# Mutating a minibinder against a bacterial PIN domain-containing protein

The target is a bacterial PIN domain-containing protein.

Target sequence: MPSTSKKQSLQTTSVTSAGSLLDTGPLVAALDRRDRLHEWAAQQLRSLQPPLLSCEAVLSEAGYLMRRSGLDESLPLGWVTSGTLQLEPSVPSVRESGVLRRLMERYSNVPMSFADACLVRLAERNPGAQLLTFDSDFRIYRTTDGRAIPLLAPSP

Starting binder: PDPGQPIPEREEEFRARNPGADANTLQEAYVLLLALQMALDHGEDLFERAQARIAANAEDFDPDVVAFLRSQGLLPS

Backbone model:
């Protein structure tokens, strides 16, 4: 029998990295061929190991944008089914709601949307994970313990 | 069937076999092809898990898309 476990062990050791987090912009761009950044987004997704992590707040934003563009807003849920996308709860507890409020208040001058705050918290729970985003404001945001979030973004 | 075939070529085959497919059906085909390609590019185990999850929930997808994926060897028959 070919050694599937040897291949898995080697690939897990050599190519497994911190996870990949997915923001609204690249999600929509990957699914909408008319998006100016479609090719870039699709290329990046193909290079990333599933599952990509995101949250319910991002999916809600993506659905809104896709519906406005005449696309089936339910399409990203097909990726949840396939295991390509994994969603984490945006507000799993009362304690988390307080943390999110303080983050959004701290960055009210930028500003910080609810989805942005949820992604900052997701990055905090997944240290070293890289955030795929078009939003340059993520260069400003910090986790609650003061860390910058590694970003994957298109060149200007 | 070659699971490494580029997505644009598989989309052309889908359209040729399903000339009445509307835009939503074509987009669902793209979504699932991309999911399978991402999994395959990162390992046979990930590919098999994606296949199993789609197949187990086939009723949630357009039957023409599911049939096409099966005909291409991308889902079990």
């Amino acid at each position: 029998m070919p050694s599937t476990s040897k291949k898995q062990s080697l690939q897990t050791t050599s190519v497994t990295s911190a996870g990949s987090l997915l923001d609204t912009g690249p999600l929509v761009a990957a699914l909408d061929r008319r998006d100016r950044l479609h090719e870039w987004a699709a290329q990046q997704l193909r290079s990333l190991q599933p599952p990509l992590l995101s949250c319910e707040a991002v999916l809600s934003e993506a659905g809104y944008l896709m519906r406005r563009s005449g696309l089936d807003e339910s399409l990203p849920l097909g990726w949840v089914t396939s295991g390509t996308l994994q969603l984490e709860p945006s507000v799993p507890s009362v304690r988390e709601s307080g943390v999110l409020r303080r983050l959004m208040e701290r960055y009210s001058n930028v500003p910080m949307s609810f989805a942005d705050a949820c992604l900052v918290r997701l990055a905090e729970r997944n240290p070293g994970a890289q955030l795929l985003t078009f939003d340059s404001d993520f260069r400003i945001y910090r986790t609650t313990d003061g860390r910058a979030i590694p970003l994957l973004a298109p060149s200007p | 069937p070659d699971p490494g075939q580029p997505i644009p070529e598989r989309e052309e085959e889908f359209r040729a076999r399903n000339p009445g497919a509307d835009a939503n059906t074509l987009q669902e085909a793209y979504v699932l092809l991309l999911a399978l390609q991402m999994a395959l590019d990162h390992g046979e185990d990930l590919f098999e898990r994606a296949q199993a999850r789609i197949a187990a929930n086939a009723e949630d997808f357009d039957p023409d898309v599911v049939a096409f994926l099966r005909s291409q060897g991308l889902l079990p028959s």

All structures and outcomes here are computed predictions, not laboratory measurements.

Mutant 1. The binder mutations D41Q, H42I, I54H and N57H are together predicted to be very harmful. In the starting baseline, H42 on helix 2 lies along target residues S47 to P50, hydrogen-bonding to the S47 backbone, while I54 and N57 on helix 3 meet the target's S82 and T81. The mutant cannot be placed reliably, so the cause is unclear.

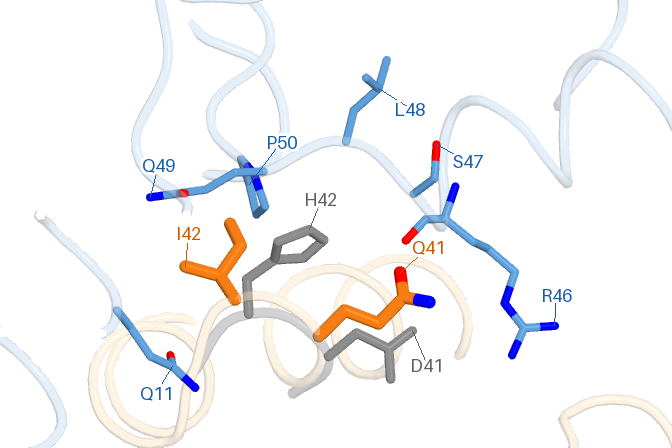
H42I and D41Q overlaid on the baseline pose near target R46 to P50, with old side chains gray, new ones orange and target residues blue. Each close-up shows one of several predicted models, with close polar atoms joined by dashes; some don't hold up in repeat predictions, and the text doesn't count them.

Mutant 2. With A23R and Q27A in helix 2, the modelled interface improves. Alanine 23 had no consistent partner, whereas arginine forms a salt bridge with target D32, hydrogen-bonds to the S69 backbone and rests against L71 and the like-charged R34. The smaller A27 keeps target L75 but releases L71, and binder N24 now engages target L71 and D72. Either mutation could be responsible, and both enter the baseline.

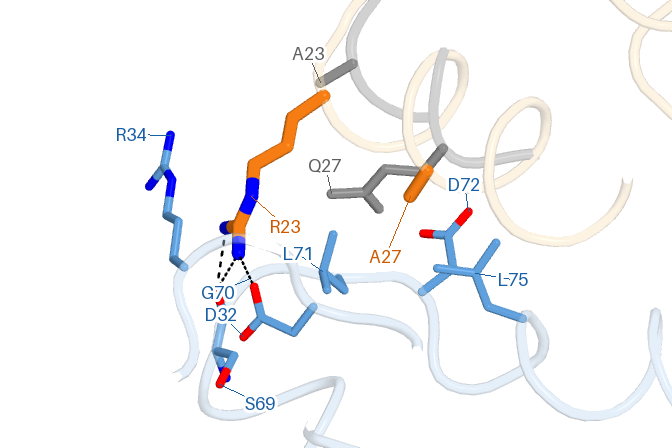
A23R and Q27A beside target D32, R34, S69, L71 and L75.

Mutant 3. P8D, R10F, Y30H and D45E are predicted to be helpful, and all four carry forward. D8 on helix 1 gains a salt bridge to target R33. H30 stays against target H38 while adding L31, R33 and a hydrogen bond to the A30 backbone, perhaps because its smaller ring fits more closely. Binder F10 and E45 make no lasting contact.

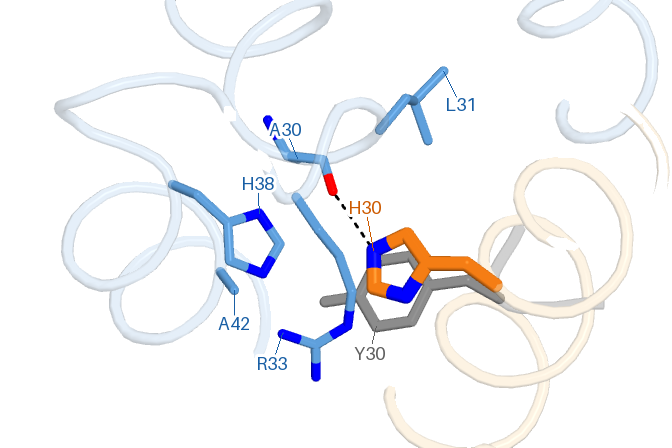
Y30H among target A30, L31, R33 and H38.

Mutant 4. Under R23W, H30E, Q37E and M38F, the modelled interface deteriorates sharply. W23 loses the salt bridge to target D32, E30 leaves target A30 and L31, and F38 misses target W79 and T84, which flexible methionine reached. A new salt bridge from E37 to target R46 apparently cannot compensate.

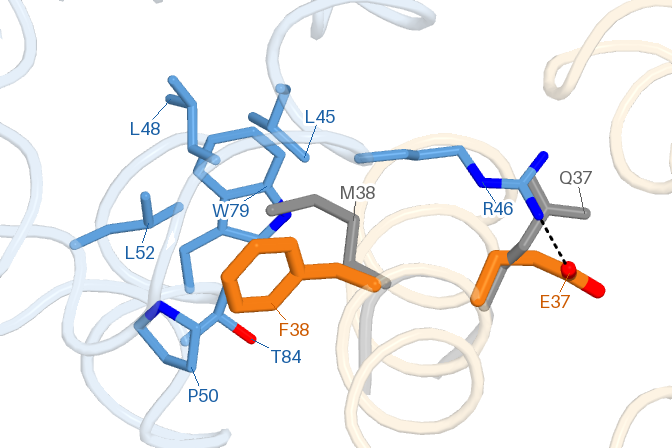
M38F and Q37E near target L45, R46, W79 and T84.

Mutant 5. Combining D8M, R23Q, N24D and A27L is predicted to be harmful. The salt bridges from position 8 to target R33 and from 23 to target D32 disappear, and D24 puts a negative charge beside target D72. These electrostatic costs may outweigh the extra hydrophobic contact L27 makes with target L31 and L71.

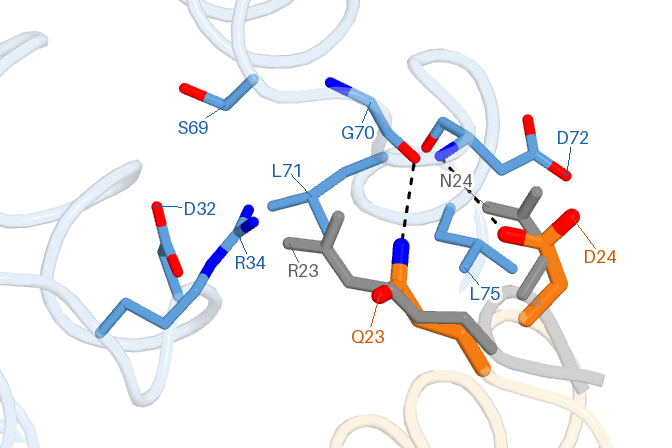
R23Q and N24D beside target D32, G70, L71 and D72.

Mutant 6. R23A and H30Y restore two starting residues, and the modelled interface deteriorates. Alanine only grazes target L71 and cannot reach D32. Tyrosine hydrogen-bonds to target H38 but gives up A30 and L31. Either loss could matter.

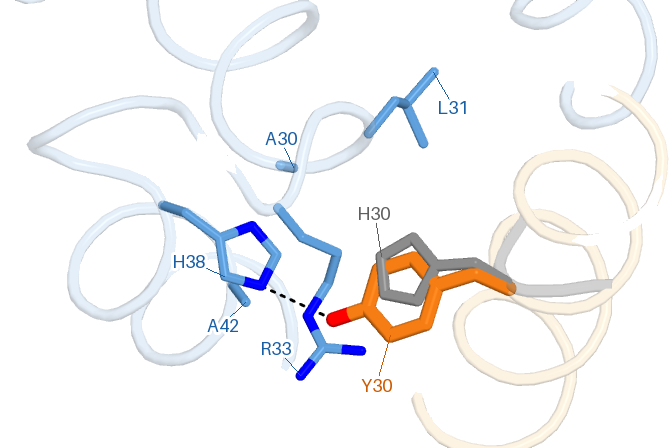
H30Y among target A30, L31, R33 and H38.

Mutant 7. The pair E11S and H42N is predicted to be harmful. Serine drops the salt bridge to target R33, although binder E12 forms one instead. N42 hydrogen-bonds to the backbone of target L48 but covers less of the S47 to P50 stretch than histidine, suggesting that the ring's broad surface is useful.

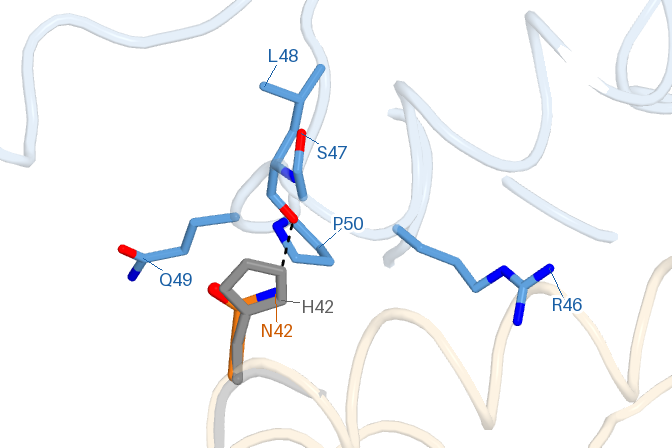
H42N along target S47, L48, Q49 and P50.

Mutant 8. After D8R and E28D, the modelled interface deteriorates. R8 pairs with target E39 but confronts R33, aspartate's former partner, with another positive charge. Position 28 only brushes target L75 in either form, so the charge reversal seems the likelier cause, though it is not tested alone.

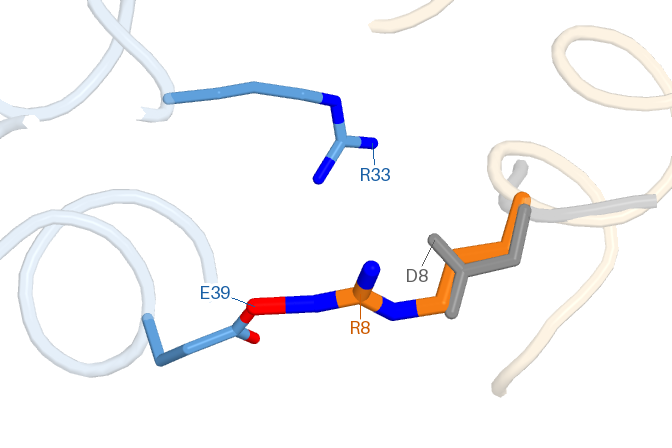
D8R near target R33 and E39, with the old binder overlaid on the new pose.

Mutant 9. V31A with I54K is predicted to be very harmful. Valine, midway along helix 2, nestles among target L31, L75, G78 and W79. Alanine retains only the backbone hydrogen bond to W79, probably leaving this hydrophobic patch underfilled. K54 still touches target S82, but its charge may add a cost.

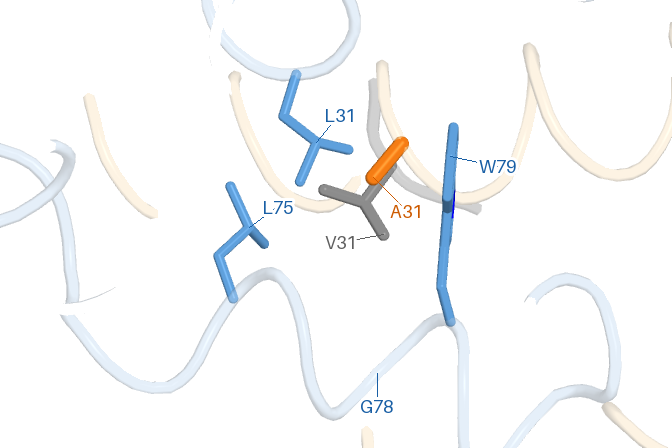
V31A facing target L31, L75, G78 and W79.

Mutant 10. The modelled interface deteriorates with V31Q, A35T, M38V and D41W. Q31 adds a hydrogen bond to the backbone of target L75, and T35 bonds to target W79, S82 and T84. However, the shorter V38 loses target L52, W79 and T84, and W41 gives up a salt bridge to target R46. The new polar contacts seem a poor exchange.

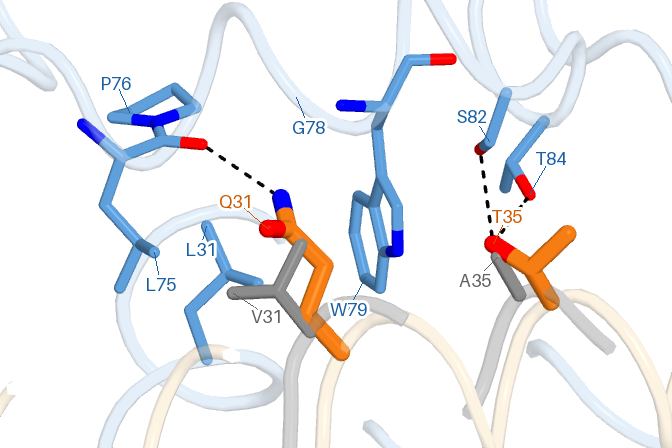
V31Q and A35T near target L75, W79, S82 and T84.

Mutant 11. Together, A27S, H30Y, V31Y and A39L are predicted to be strongly harmful. Y31 keeps valine's partners and L39 settles against target P50, but S27 loosens from target L75, Y30 loses target A30 and L31, and binder M38 slips off target W79. The bulkier residues may keep their neighbours from seating properly.

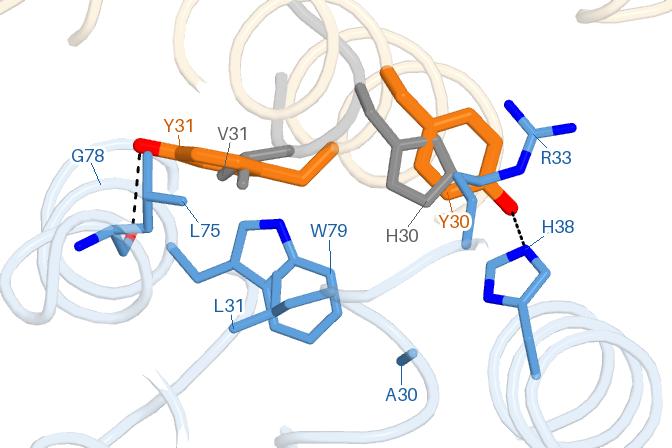
V31Y and H30Y among target A30, L31, H38, L75 and W79.

Mutant 12. With R23A, A27N, Q37A and R53I, the modelled interface deteriorates badly. Arginine 53 on helix 3 donated hydrogen bonds to the backbone of target V80 and T81, which isoleucine's side chain cannot do. The alanines remove polar links to target D32 and R46. N27 gains a hydrogen bond to the backbone of target L31, apparently too little to offset these losses.

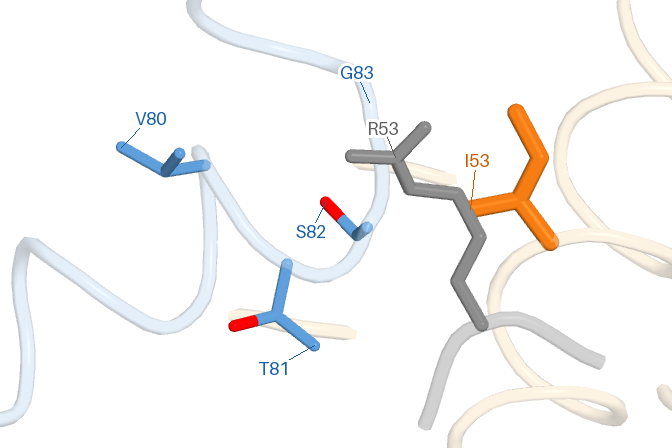
R53I beside target V80, T81, S82 and G83.

Mutant 13. Q37N plus I54R is predicted to be very harmful. The mutations shorten the amide that hydrogen-bonded to target R46 and put a long, charged side chain where isoleucine met target S82. No dependable bound arrangement emerges, so contacts cannot explain the result.

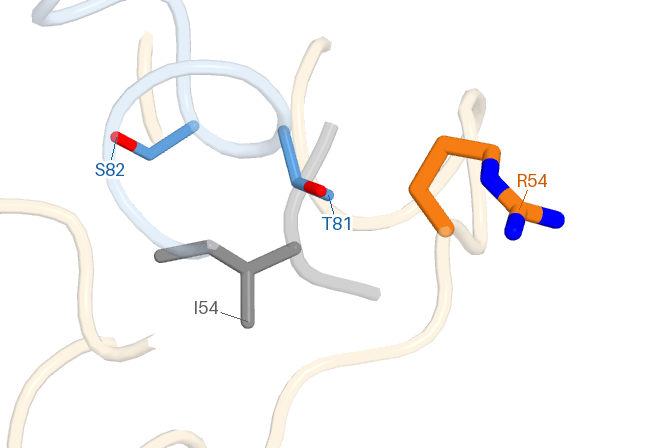
I54R overlaid on the baseline pose beside target T81 and S82.

Mutant 14. When A27Y and R53L are introduced, the modelled interface deteriorates. Y27 hydrogen-bonds to target D32 and spreads onto L31 and L71, while binder R23 and N24 lose their respective contacts with D32 and L71, which suggests crowding. L53 also lacks arginine's hydrogen bonds to the target backbone.

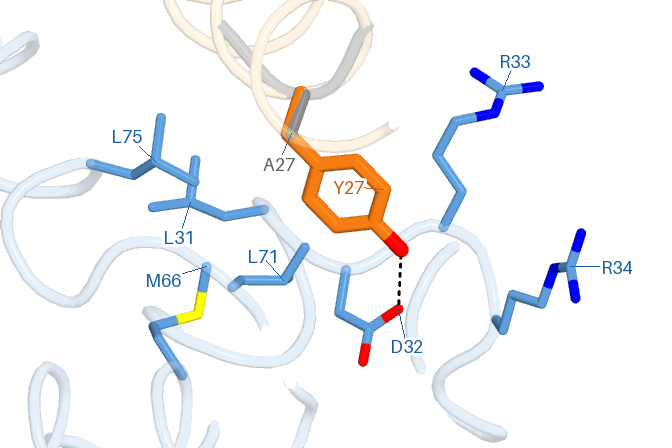
A27Y among target L31, D32, L71 and L75.

Mutant 15. G4R, R23E, E28Q and M38I are predicted to be harmless but bring no clear gain, so the baseline stays. I38 preserves contact with target L45, R46, P50 and W79, while positions 4 and 28 remain peripheral. E23 loses the salt bridge to target D32, so that bridge appears dispensable here. New contacts from binder A27 to target L71, and from binder H42 to the target backbone, may compensate.

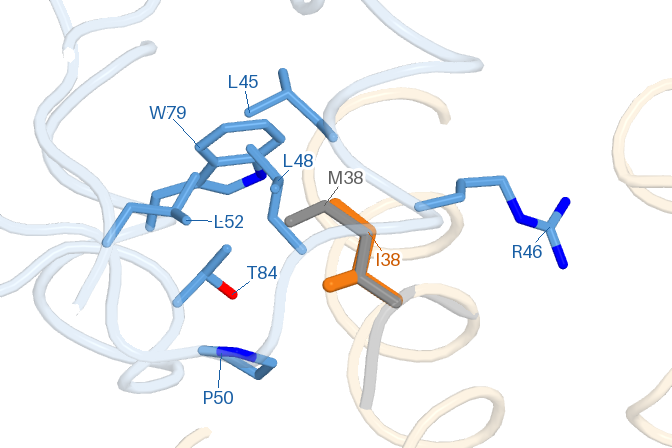
M38I among target L45, R46, P50, L52 and W79.

Mutant 16. E28Q paired with I54E is predicted to be harmful. Position 28 still skims target L75 and position 54 still meets target S82, so local contacts explain little. Elsewhere, binder Q37 loses its hydrogen bond to target R46, and binder F61 leaves target G78. Since the previous mutant tolerates E28Q, I54E is the more plausible, though unproven, cause.

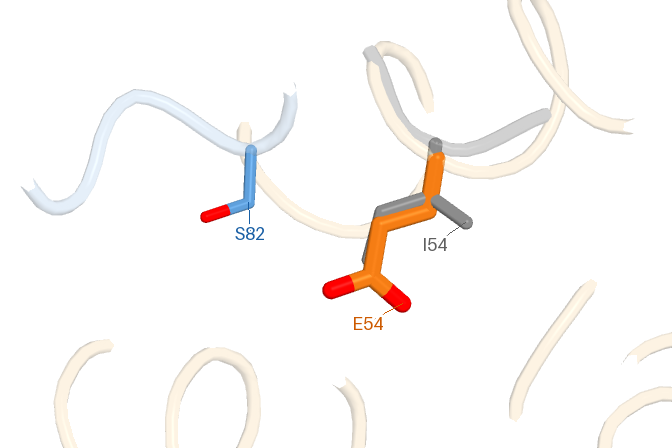
I54E beside target S82.

Mutant 17. With R23K, L32K, Q37E and L46M, the modelled interface deteriorates severely. K23 keeps the positive charge but lies against target G70 instead of pairing with D32, and M46 loosens from target Q49. E37 again forms a salt bridge with target R46, yet binder M38 loses contact with that arginine. K32 hardly meets the target, and no single mutation clearly explains so large a decline.

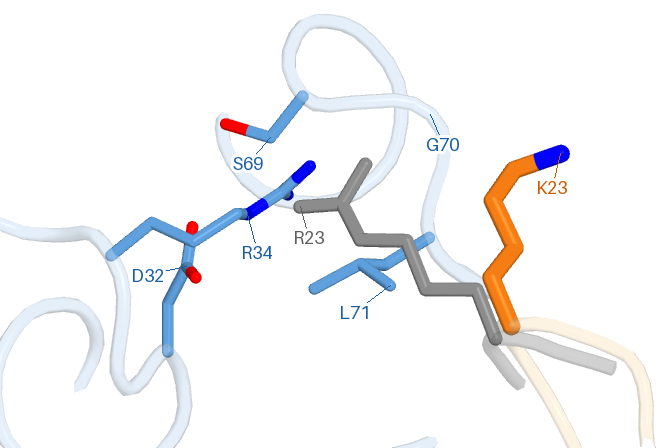
R23K near target D32, R34, S69, G70 and L71.

The best design is mutant 3, predicted to be far better than the start, with a confidently modelled interface. It carries P8D, R10F, A23R, Q27A, Y30H and D45E.

Final binder: PDPGQPIDEFEEEFRARNPGADRNTLAEAHVLLLALQMALDHGEELFERAQARIAANAEDFDPDVVAFLRSQGLLPS

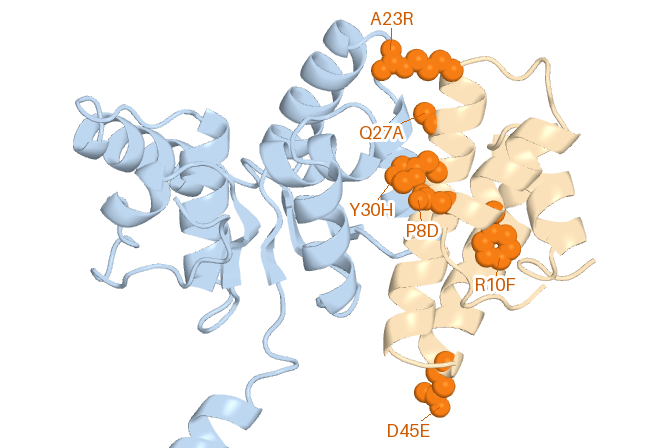
The whole final complex, with the target pale blue, the binder pale orange and side chains that differ from the start as orange spheres.

What does this target want from a binder? Every mutant combines several changes, so preferences at single positions are inferences. The predictions favor a hydrophobic centre on helix 2, with valine at 31 against target L75 and W79, leucine at 34 beside it, and methionine, or perhaps isoleucine, at 38 reaching target L45, P50 and W79. They also favor a small alanine at 27 and histidine rings at 30 and 42.

Around that centre, they favor acidic residues at 8 and 11 for target R33, asparagine at 24 for target D72, and glutamine at 37 with aspartate at 41 for target R46. Arginine at 23 suits target D32 but appears replaceable in some combinations. On helix 3, they favor arginine at 53 to hydrogen-bond to the target backbone and uncharged isoleucine at 54. They argue against a positive charge at 8, a negative one at 24 or 37, either charge at 54, bulk at 27, and much smaller or larger residues at 31.